# Substitutions in a nanobody against a RelE/ParE family toxin

The starting design is a 123-residue nanobody (VHH) that sits, mainly through CDR2 and CDR3, against a RelE/ParE family toxin of a type II toxin-antitoxin system.

Starting nanobody: QVQLVESGGGVVQPGRSLRLSCAASGFDDDINVMGWYRQAPGKQRELVASIDLVVGLTNYADSVKGRFTISRDNSKNTMYLQMNSLKPEDTAVYYCARAKSASSRYLDDVKYWGQGTQVTVSS

Target: MEQSARKIELVFYRTLAGNEPVRDWLAGLPIENRRIVGQDLQRVQYRWSVGMPLVRPMGKGLFEVRTDLPDKTIARVLFCFHDGELYALHGFIKKSPKTPEPDLKLARERKKEVEHG

The predicted pose of the binder on its target:
Amino acid sequence: MEQSARKIELVFYRTLAGNEPVRDWLAGLPIENRRIVGQDLQRVQYRWSVGMPLVRPMGKGLFEVRTDLPDKTIARVLFCFHDGELYALHGFIKKSPKTPEPDLKLARERKKEVEHG
Amino acid sequence: QVQLVESGGGVVQPGRSLRLSCAASGFDDDINVMGWYRQAPGKQRELVASIDLVVGLTNYADSVKGRFTISRDNSKNTMYLQMNSLKPEDTAVYYCARAKSASSRYLDDVKYWGQGTQVTVSS
Repeated sequence: MEQSARKIELVFYRTLAGNEPVRDWLAGLPIENRRIVGQDLQRVQYRWSVGMPLVRPMGKGLFEVRTDLPDKTIARVLFCFHDGELYALHGFIKKSPKTPEPDLKLARERKKEVEHG
Repeated sequence: QVQLVESGGGVVQPGRSLRLSCAASGFDDDINVMGWYRQAPGKQRELVASIDLVVGLTNYADSVKGRFTISRDNSKNTMYLQMNSLKPEDTAVYYCARAKSASSRYLDDVKYWGQGTQVTVSS
């Protein structure tokens, strides 16, 4: 059995009300941008165990995938790894170089829910 | 609101291939995932493969990775499961499904089931 090519399951964070904010955010992107972000998410699923040039560690088990878009914006998806699965916690578009603290705080809160849920 | 019609099941020898189809009619905007599940005799129903309707992300059960491929044709509202290198342990009733999520974590999120199609792999 080949373990080096194993695809890690990616799960969208789900609120108590049953909404999936990252999926809803993706659905609201223009189709071209949605496709590019989706491809990067799929690459993370295959590349997680062999290295992370695509992802940026944010501390305390939080990670960020950045996708450069044709309109010169950057899509960012924040993740955690829990029980052998990747969880997409929060997605946003950022025009400035700084990562906003409110987005990080939200992702940390959602990470705690995933780990205790 | 959504009706699912499966086709393509049958009896095949080990090592052969089979292609399942699932045509859907109707719409439900709370559905994010299409998937195939299976149930072998005496076992619980399990996710085989799924595809996300928004971004095209796919997931597969470990037992079928590398052998099965899920795909869709948006113009026909049809989902497919290409099953290669079939084994006797793939014998099951296969169900197409529409769900909010079809990951192993959210198995009970299936909202619509097809009637099922039998796949039998035997010599």

All structures and binding outcomes here are computed predictions, not measurements. Numbering is sequential along each chain, not by an antibody scheme.

In CDR2, Val54, Val55 and Leu57 cover a largely hydrophobic patch including target Phe12, Leu26, Ala27 and Leu41. Asp52 forms a salt bridge with target Arg23, and Thr58 hydrogen-bonds to target Lys7. In CDR3, Asp109 pairs with target Arg14.

## Variant 1

What does p.Ile31Asn in CDR1 do?

Result: It ranks about level with the start, which remains the baseline, the best design so far. Neither side chain holds a steady target contact, which may explain why polar can replace hydrophobic here.

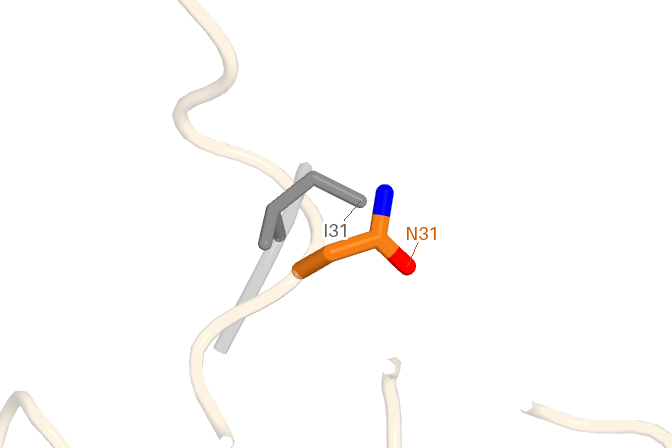
Close-up of p.Ile31Asn, old side chain gray and new orange, with no target residue (otherwise blue) near enough to draw. In every panel, a dashed line is a polar contact in that particular model; a bond that most other predictions lack is treated as absent in the text.

## Variant 2

How does p.Arg105Phe in CDR3 fare?

Result: It ranks lower. Arg105 lies against target Tyr87 and hydrogen-bonds to it. A phenylalanine side chain cannot make that bond, a possible cause, though the variant cannot be placed reliably.

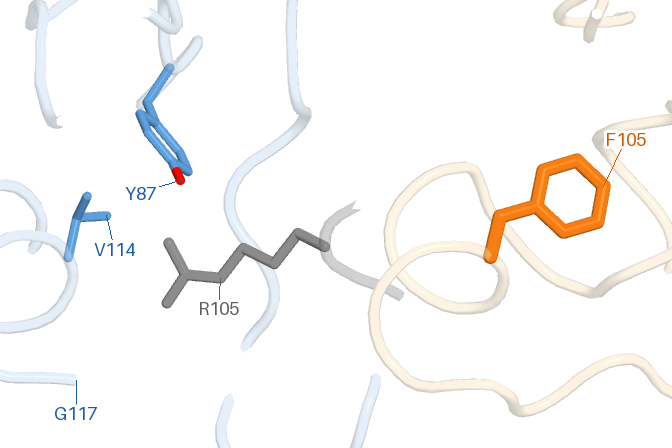
p.Arg105Phe overlaid on the earlier pose, with target Tyr87, Val114 and Gly117.

## Variant 3

What follows from p.Asn32Ser in CDR1 with p.Lys111Ala in CDR3?

Result: The pair ranks lower. Asn32 rests on target Arg23, while Lys111 has no lasting contact. Serine may be too short to reach, but the new pose is uncertain and either substitution could be responsible.

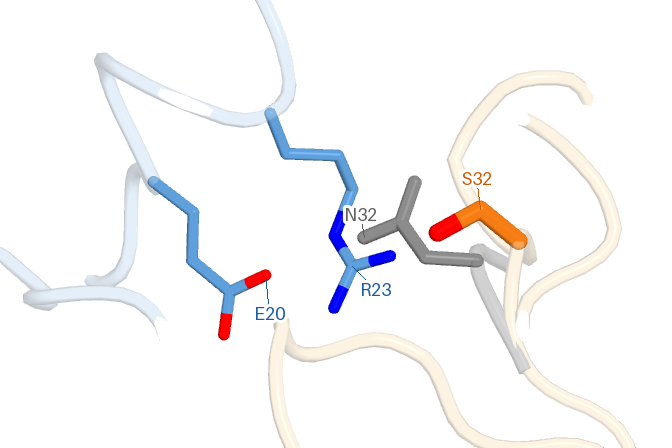
p.Asn32Ser overlaid on the earlier pose, with target Glu20 and Arg23.

## Variant 4

Where does p.Tyr106Ile in CDR3 rank?

Result: Lower than the baseline. The tyrosine lies against target Val11 and Arg14, and compact isoleucine probably cannot replace its broad ring. No dependable pose confirms this.

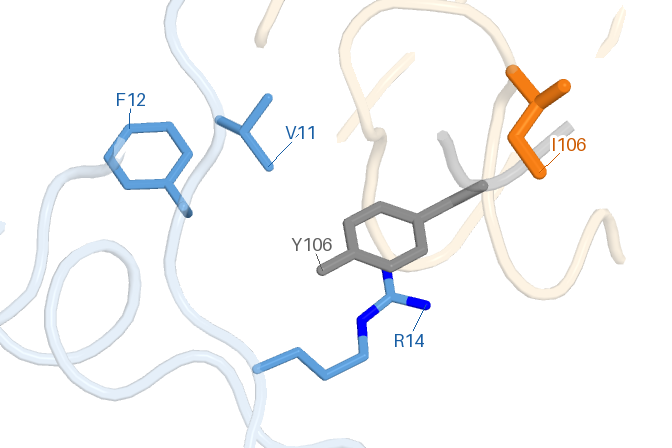
p.Tyr106Ile overlaid on the earlier pose, with target Val11, Phe12 and Arg14.

## Variant 5

What happens with p.Lys100Leu and p.Ser103Gly in CDR3?

Result: This variant ranks lower. Lys100 donates a hydrogen bond to the backbone of target Gly18, and Ser103 grazes target Glu9 and Val11. Leucine lacks that donor and glycine may loosen the loop, but the pose is unresolved and their effects cannot be separated.

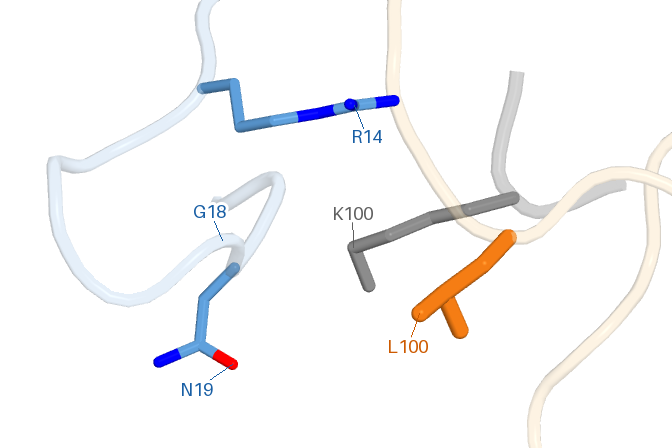
p.Lys100Leu overlaid on the earlier pose, with target Arg14, Gly18 and Asn19.

## Variant 6

How does p.Leu57Ile in CDR2 compare?

Result: It ranks higher and becomes the baseline. Leu57 contacts target Phe12, Leu41 and Gln42, whereas Ile57 trades the polar Gln42 for target Leu10. Branching nearer the backbone seems to suit this hydrophobic spot between strand and helix.

Elsewhere, Val55 reaches target Phe12, Ser101 hydrogen-bonds to target Arg23, and Arg105 gains a salt bridge to target Glu85. Val54 loses its packing against target Leu26 and Arg34, as does Tyr106 against target Val11.

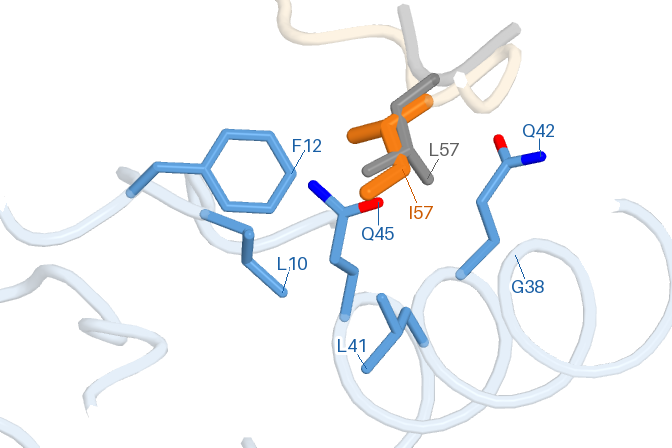
p.Leu57Ile among target Leu10, Phe12, Leu41 and Gln42.

## Variant 7

What comes of pairing p.Ile31Asn with p.Val54Leu in CDR2?

Result: The pair ranks higher, and both are carried forward. Position 31 still has no steady contact. Val54 rests on target Ala27, while the longer Leu54 brushes target Arg23, Ala27 and Arg34.

Since p.Ile31Asn alone is neutral in the starting design, leucine is the likelier contributor. The contacts hardly explain the gain, however: Asn32 loses its packing and Ser101 its hydrogen bond with target Arg23, and Ser104 loses a backbone bond to target Glu9.

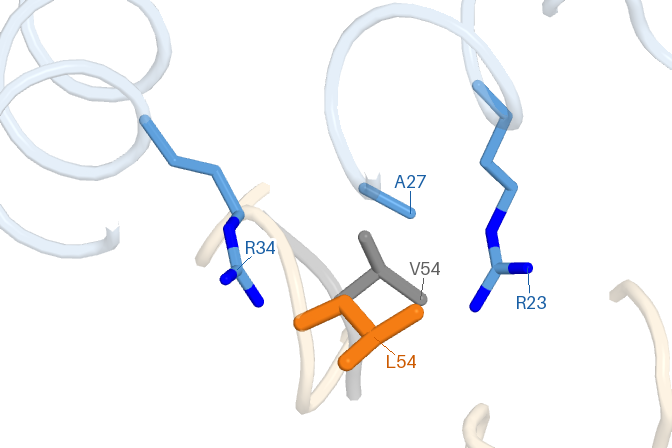
p.Val54Leu beside target Arg23, Ala27 and Arg34.

## Variant 8

How do p.Asn31Gly and p.Leu54Val fare together?

Result: They rank lower. Position 31 stays without a steady partner, and Val54 draws back to target Ala27 alone, consistent with leucine's reach being useful. Asn32 regains target Arg23, but Gly56 loses a backbone hydrogen bond to target Gln42, and framework Lys65 comes off target Ala5.

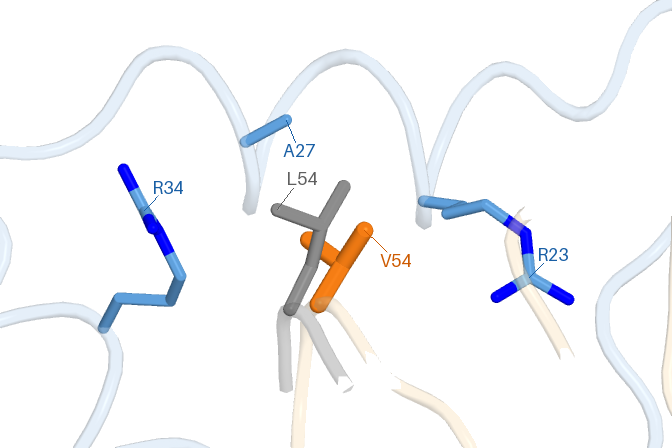
p.Leu54Val beside target Arg23, Ala27 and Arg34.

## Variant 9

What is the effect of p.Ile57Ser with p.Thr58Leu in CDR2?

Result: The design ranks far lower. In the baseline, Ile57 leans on target Leu41, and Thr58 bonds to target Lys7 and Gln45 through its backbone and to that lysine through its hydroxyl. The variant has no trustworthy pose; losing hydrophobic bulk, the hydroxyl or both could be the reason.

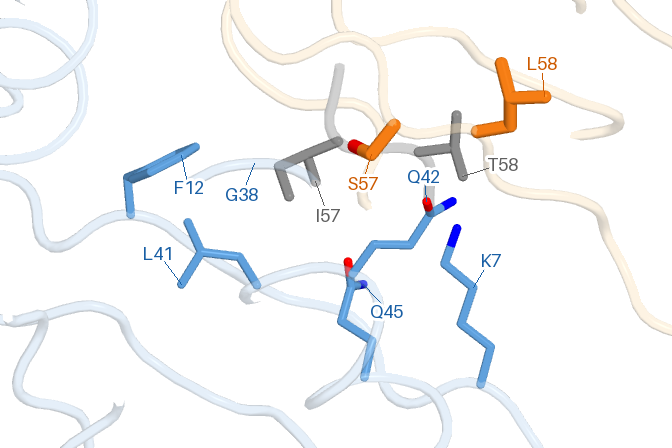
p.Ile57Ser and p.Thr58Leu with target Lys7, Phe12, Leu41 and Gln45.

## Variant 10

Where does p.Leu54Phe rank?

Result: Far lower than the baseline. Leucine only skims target Arg23, Ala27 and Arg34, yet with phenylalanine the nanobody cannot be placed with confidence. A rigid ring may be too bulky for this helical surface, so light contact need not mean spare room.

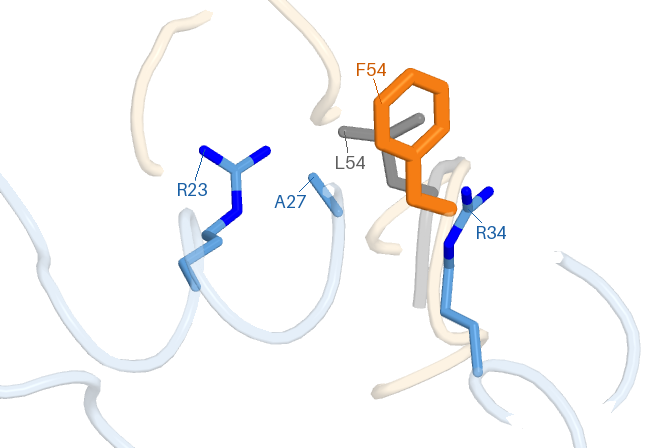
p.Leu54Phe beside target Arg23, Ala27 and Arg34.

## Variant 11

What about p.Leu54Ala together with p.Asp109Tyr in CDR3?

Result: This combination ranks far lower. Alanine lacks leucine's reach toward target Arg23, Ala27 and Arg34, and tyrosine lacks the charge for Asp109's salt bridge to target Arg14. Either loss could matter, and the resulting pose is uncertain.

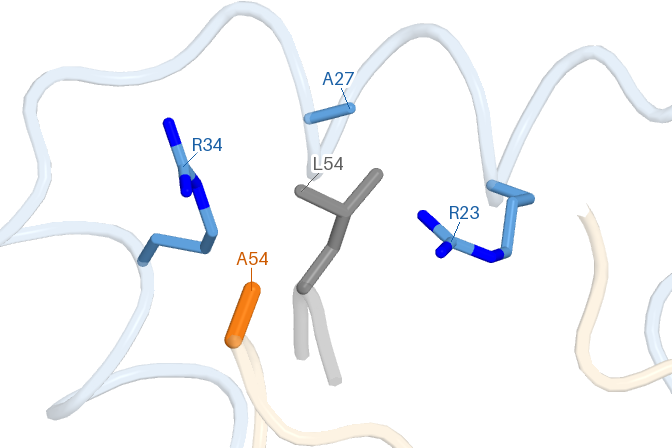
p.Leu54Ala beside target Arg23, Ala27 and Arg34.

## Variant 12

How do p.Asn32Asp in CDR1 and p.Gly56Asn in CDR2 compare with the baseline?

Result: They rank higher, giving a new baseline. Asp32, like Asn32, only grazes target Arg23, and Asn56 touches target Gln42 lightly where glycine makes a backbone hydrogen bond.

The gains appear nearby: Asn31's backbone bonds to target Arg23, and Leu54 settles against target Arg23 and Leu26, although Lys65 leaves target Ala5. A negative charge near the arginine may help, but neither substitution is tested alone.

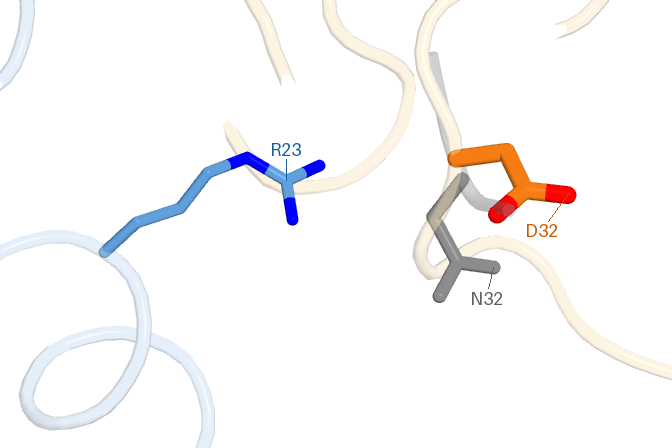
p.Asn32Asp beside target Arg23.

## Variant 13

What does p.Leu54Val do alongside p.Ala102Leu in CDR3?

Result: The variant ranks lower. Val54 keeps leucine's partners, target Arg23, Leu26, Ala27 and Arg34, while Leu102 loses alanine's contact with target Phe12. Asp52 gains packing against target Arg23, and Val55 loses a backbone bond to target Gln42. These shifts do not single out either substitution.

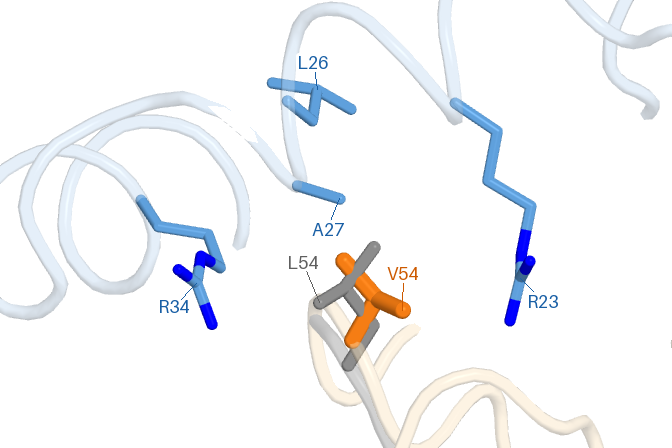
p.Leu54Val with target Arg23, Leu26, Ala27 and Arg34.

## Variant 14

What follows from p.Asn59Ser in CDR2 with p.Asp109Tyr?

Result: Together they rank far lower. Asn59 lies against target Glu9 and hydrogen-bonds to target Gln45 and the backbone of target Leu10; the shorter serine bonds only to that glutamate. Tyr109 gives up the salt bridge to target Arg14, and Ser101 loses its hydrogen bond to the same arginine. Both polar networks plausibly matter, in unknown shares.

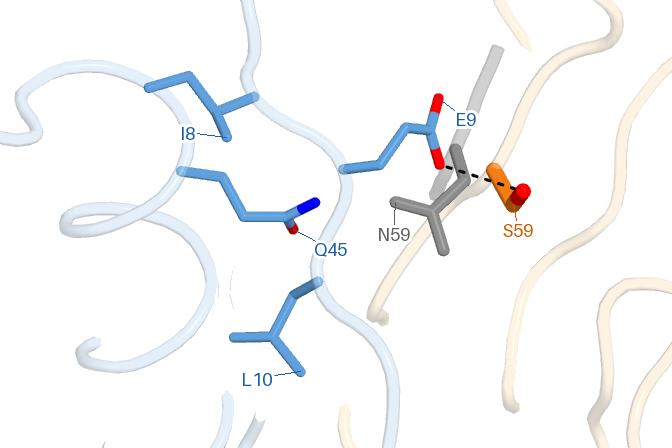
p.Asn59Ser with target Ile8, Glu9, Leu10 and Gln45.

## Variant 15

How does the design fare with p.Asp32Glu and p.Leu54Asp?

Result: It ranks far lower. Glutamate keeps the charge of Asp32, which just reaches target Arg23. Aspartate puts a charge where Leu54 covers target Leu26 and Ala27 along with target Arg23 and Arg34. Burying a carboxylate may be costly despite those arginines, but this is tentative given two substitutions and no reliable pose.

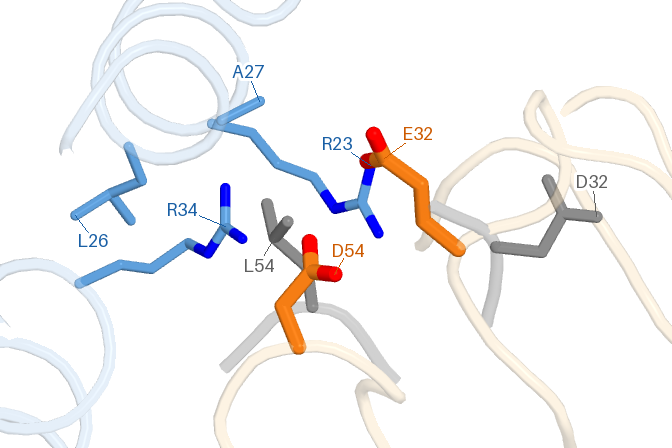
p.Asp32Glu and p.Leu54Asp overlaid on the earlier pose, with target Arg23, Leu26, Ala27 and Arg34.

## Variant 16

What happens when p.Asp29Leu in CDR1 joins p.Ala102Leu and p.Lys111Asp in CDR3?

Result: The trio ranks higher and becomes the baseline. Positions 29 and 111 have no steady target contact before or after. Leu102 exchanges alanine's packing against target Phe12 for a light touch on target Leu10 and Val11.

Ser103 now rests on target Val11 and Asp52 on target Arg23, while the backbone bond to target Gln42 passes from Val55 to Asn56. The loops may be settling differently, but no single substitution can be credited.

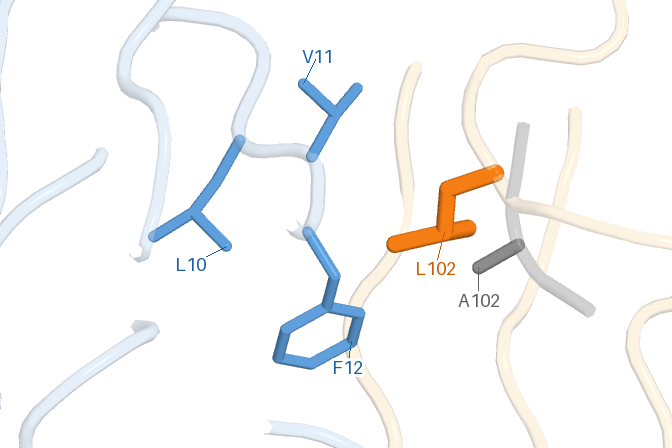
p.Ala102Leu beside target Leu10, Val11 and Phe12.

## Variant 17

Where do p.Ser103Pro and p.Arg105Gln in CDR3 leave the design?

Result: It ranks far lower. Pro103 merely brushes target Val11, where serine sits closely, and Gln105 loses arginine's faint contact with target Glu85. Such small changes do not account for so large a drop; proline's constraint on the backbone or the lost charge may contribute.

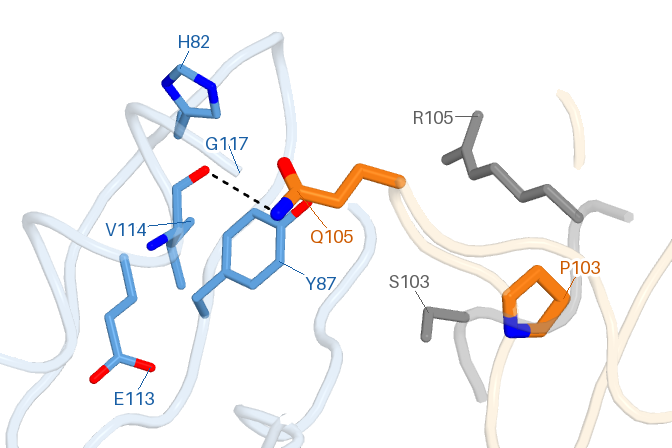
p.Ser103Pro and p.Arg105Gln, with the old binder overlaid on the new pose, near target His82, Tyr87 and Glu113.

## Variant 18

What is the effect of p.Thr58Trp in CDR2 with p.Ser101Arg in CDR3?

Result: The pair ranks far lower. Trp58 keeps the backbone bonds to target Lys7 and Gln45 and adds packing against target Gln42, but loses threonine's side-chain bond to the lysine. Arg101 forms a salt bridge with target Glu20, yet presses its positive charge against target Arg14, serine's hydrogen-bond partner.

Lys65 also gains packing against target Lys7, and Ser103 a bond to target Glu9. Repulsion, the missing hydroxyl or both seem to outweigh the added contacts.

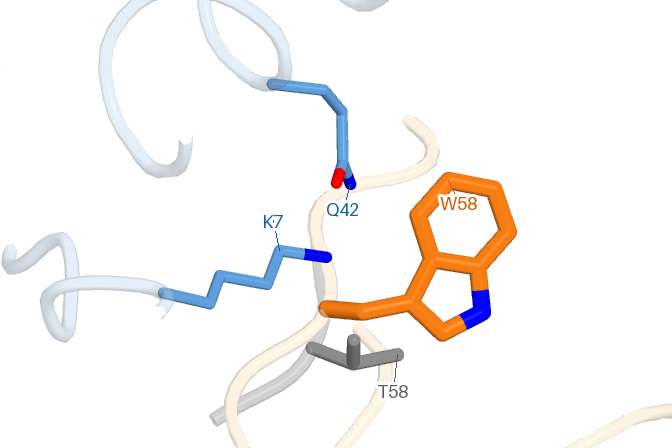
p.Thr58Trp beside target Lys7 and Gln42.

## What this target wants from a binder

The best design is variant 16, which ranks far higher than the start and has a confidently predicted interface. It carries p.Asp29Leu, p.Ile31Asn, p.Asn32Asp, p.Val54Leu, p.Gly56Asn, p.Leu57Ile, p.Ala102Leu and p.Lys111Asp.

Final sequence: QVQLVESGGGVVQPGRSLRLSCAASGFDLDNDVMGWYRQAPGKQRELVASIDLLVNITNYADSVKGRFTISRDNSKNTMYLQMNSLKPEDTAVYYCARAKSLSSRYLDDVDYWGQGTQVTVSS

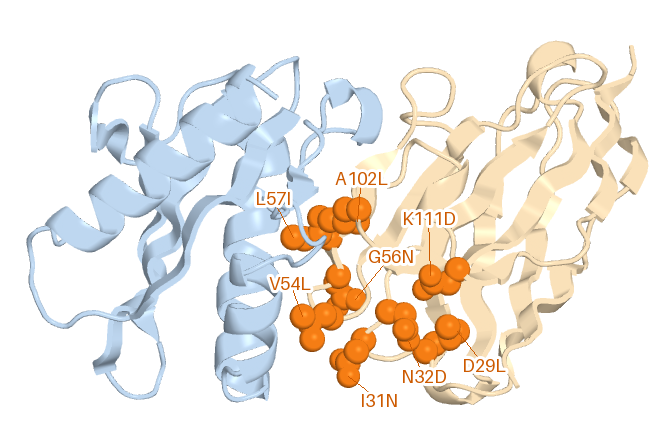
The final complex, target pale blue and binder pale orange, with side chains that differ from the start as orange spheres.

The predictions favor medium-sized aliphatic side chains in CDR2: Ile57 against target Leu10, Phe12 and Leu41, Val55 against target Phe12, Leu26 and Arg34, and Leu54 against target Arg23, Ala27 and Arg34. Of the retained substitutions, only p.Leu57Ile is shown to help on its own.

Around this core, they favor acidic or hydrogen-bonding partners: Asp52 and the Asn31 backbone for target Arg23, Asp109 and Ser101 for target Arg14, Thr58 for target Lys7, and Asn59 for target Gln45 and the target Leu10 backbone.

They disfavor phenylalanine at binder position 54 and, in the starting design, Phe105 and Ile106. On the less certain evidence of combined substitutions, they also argue against a tiny or charged residue at 54, serine at 57 or 59, bulk at 58, positive charge at 101, proline at 103 and loss of the acid at 109.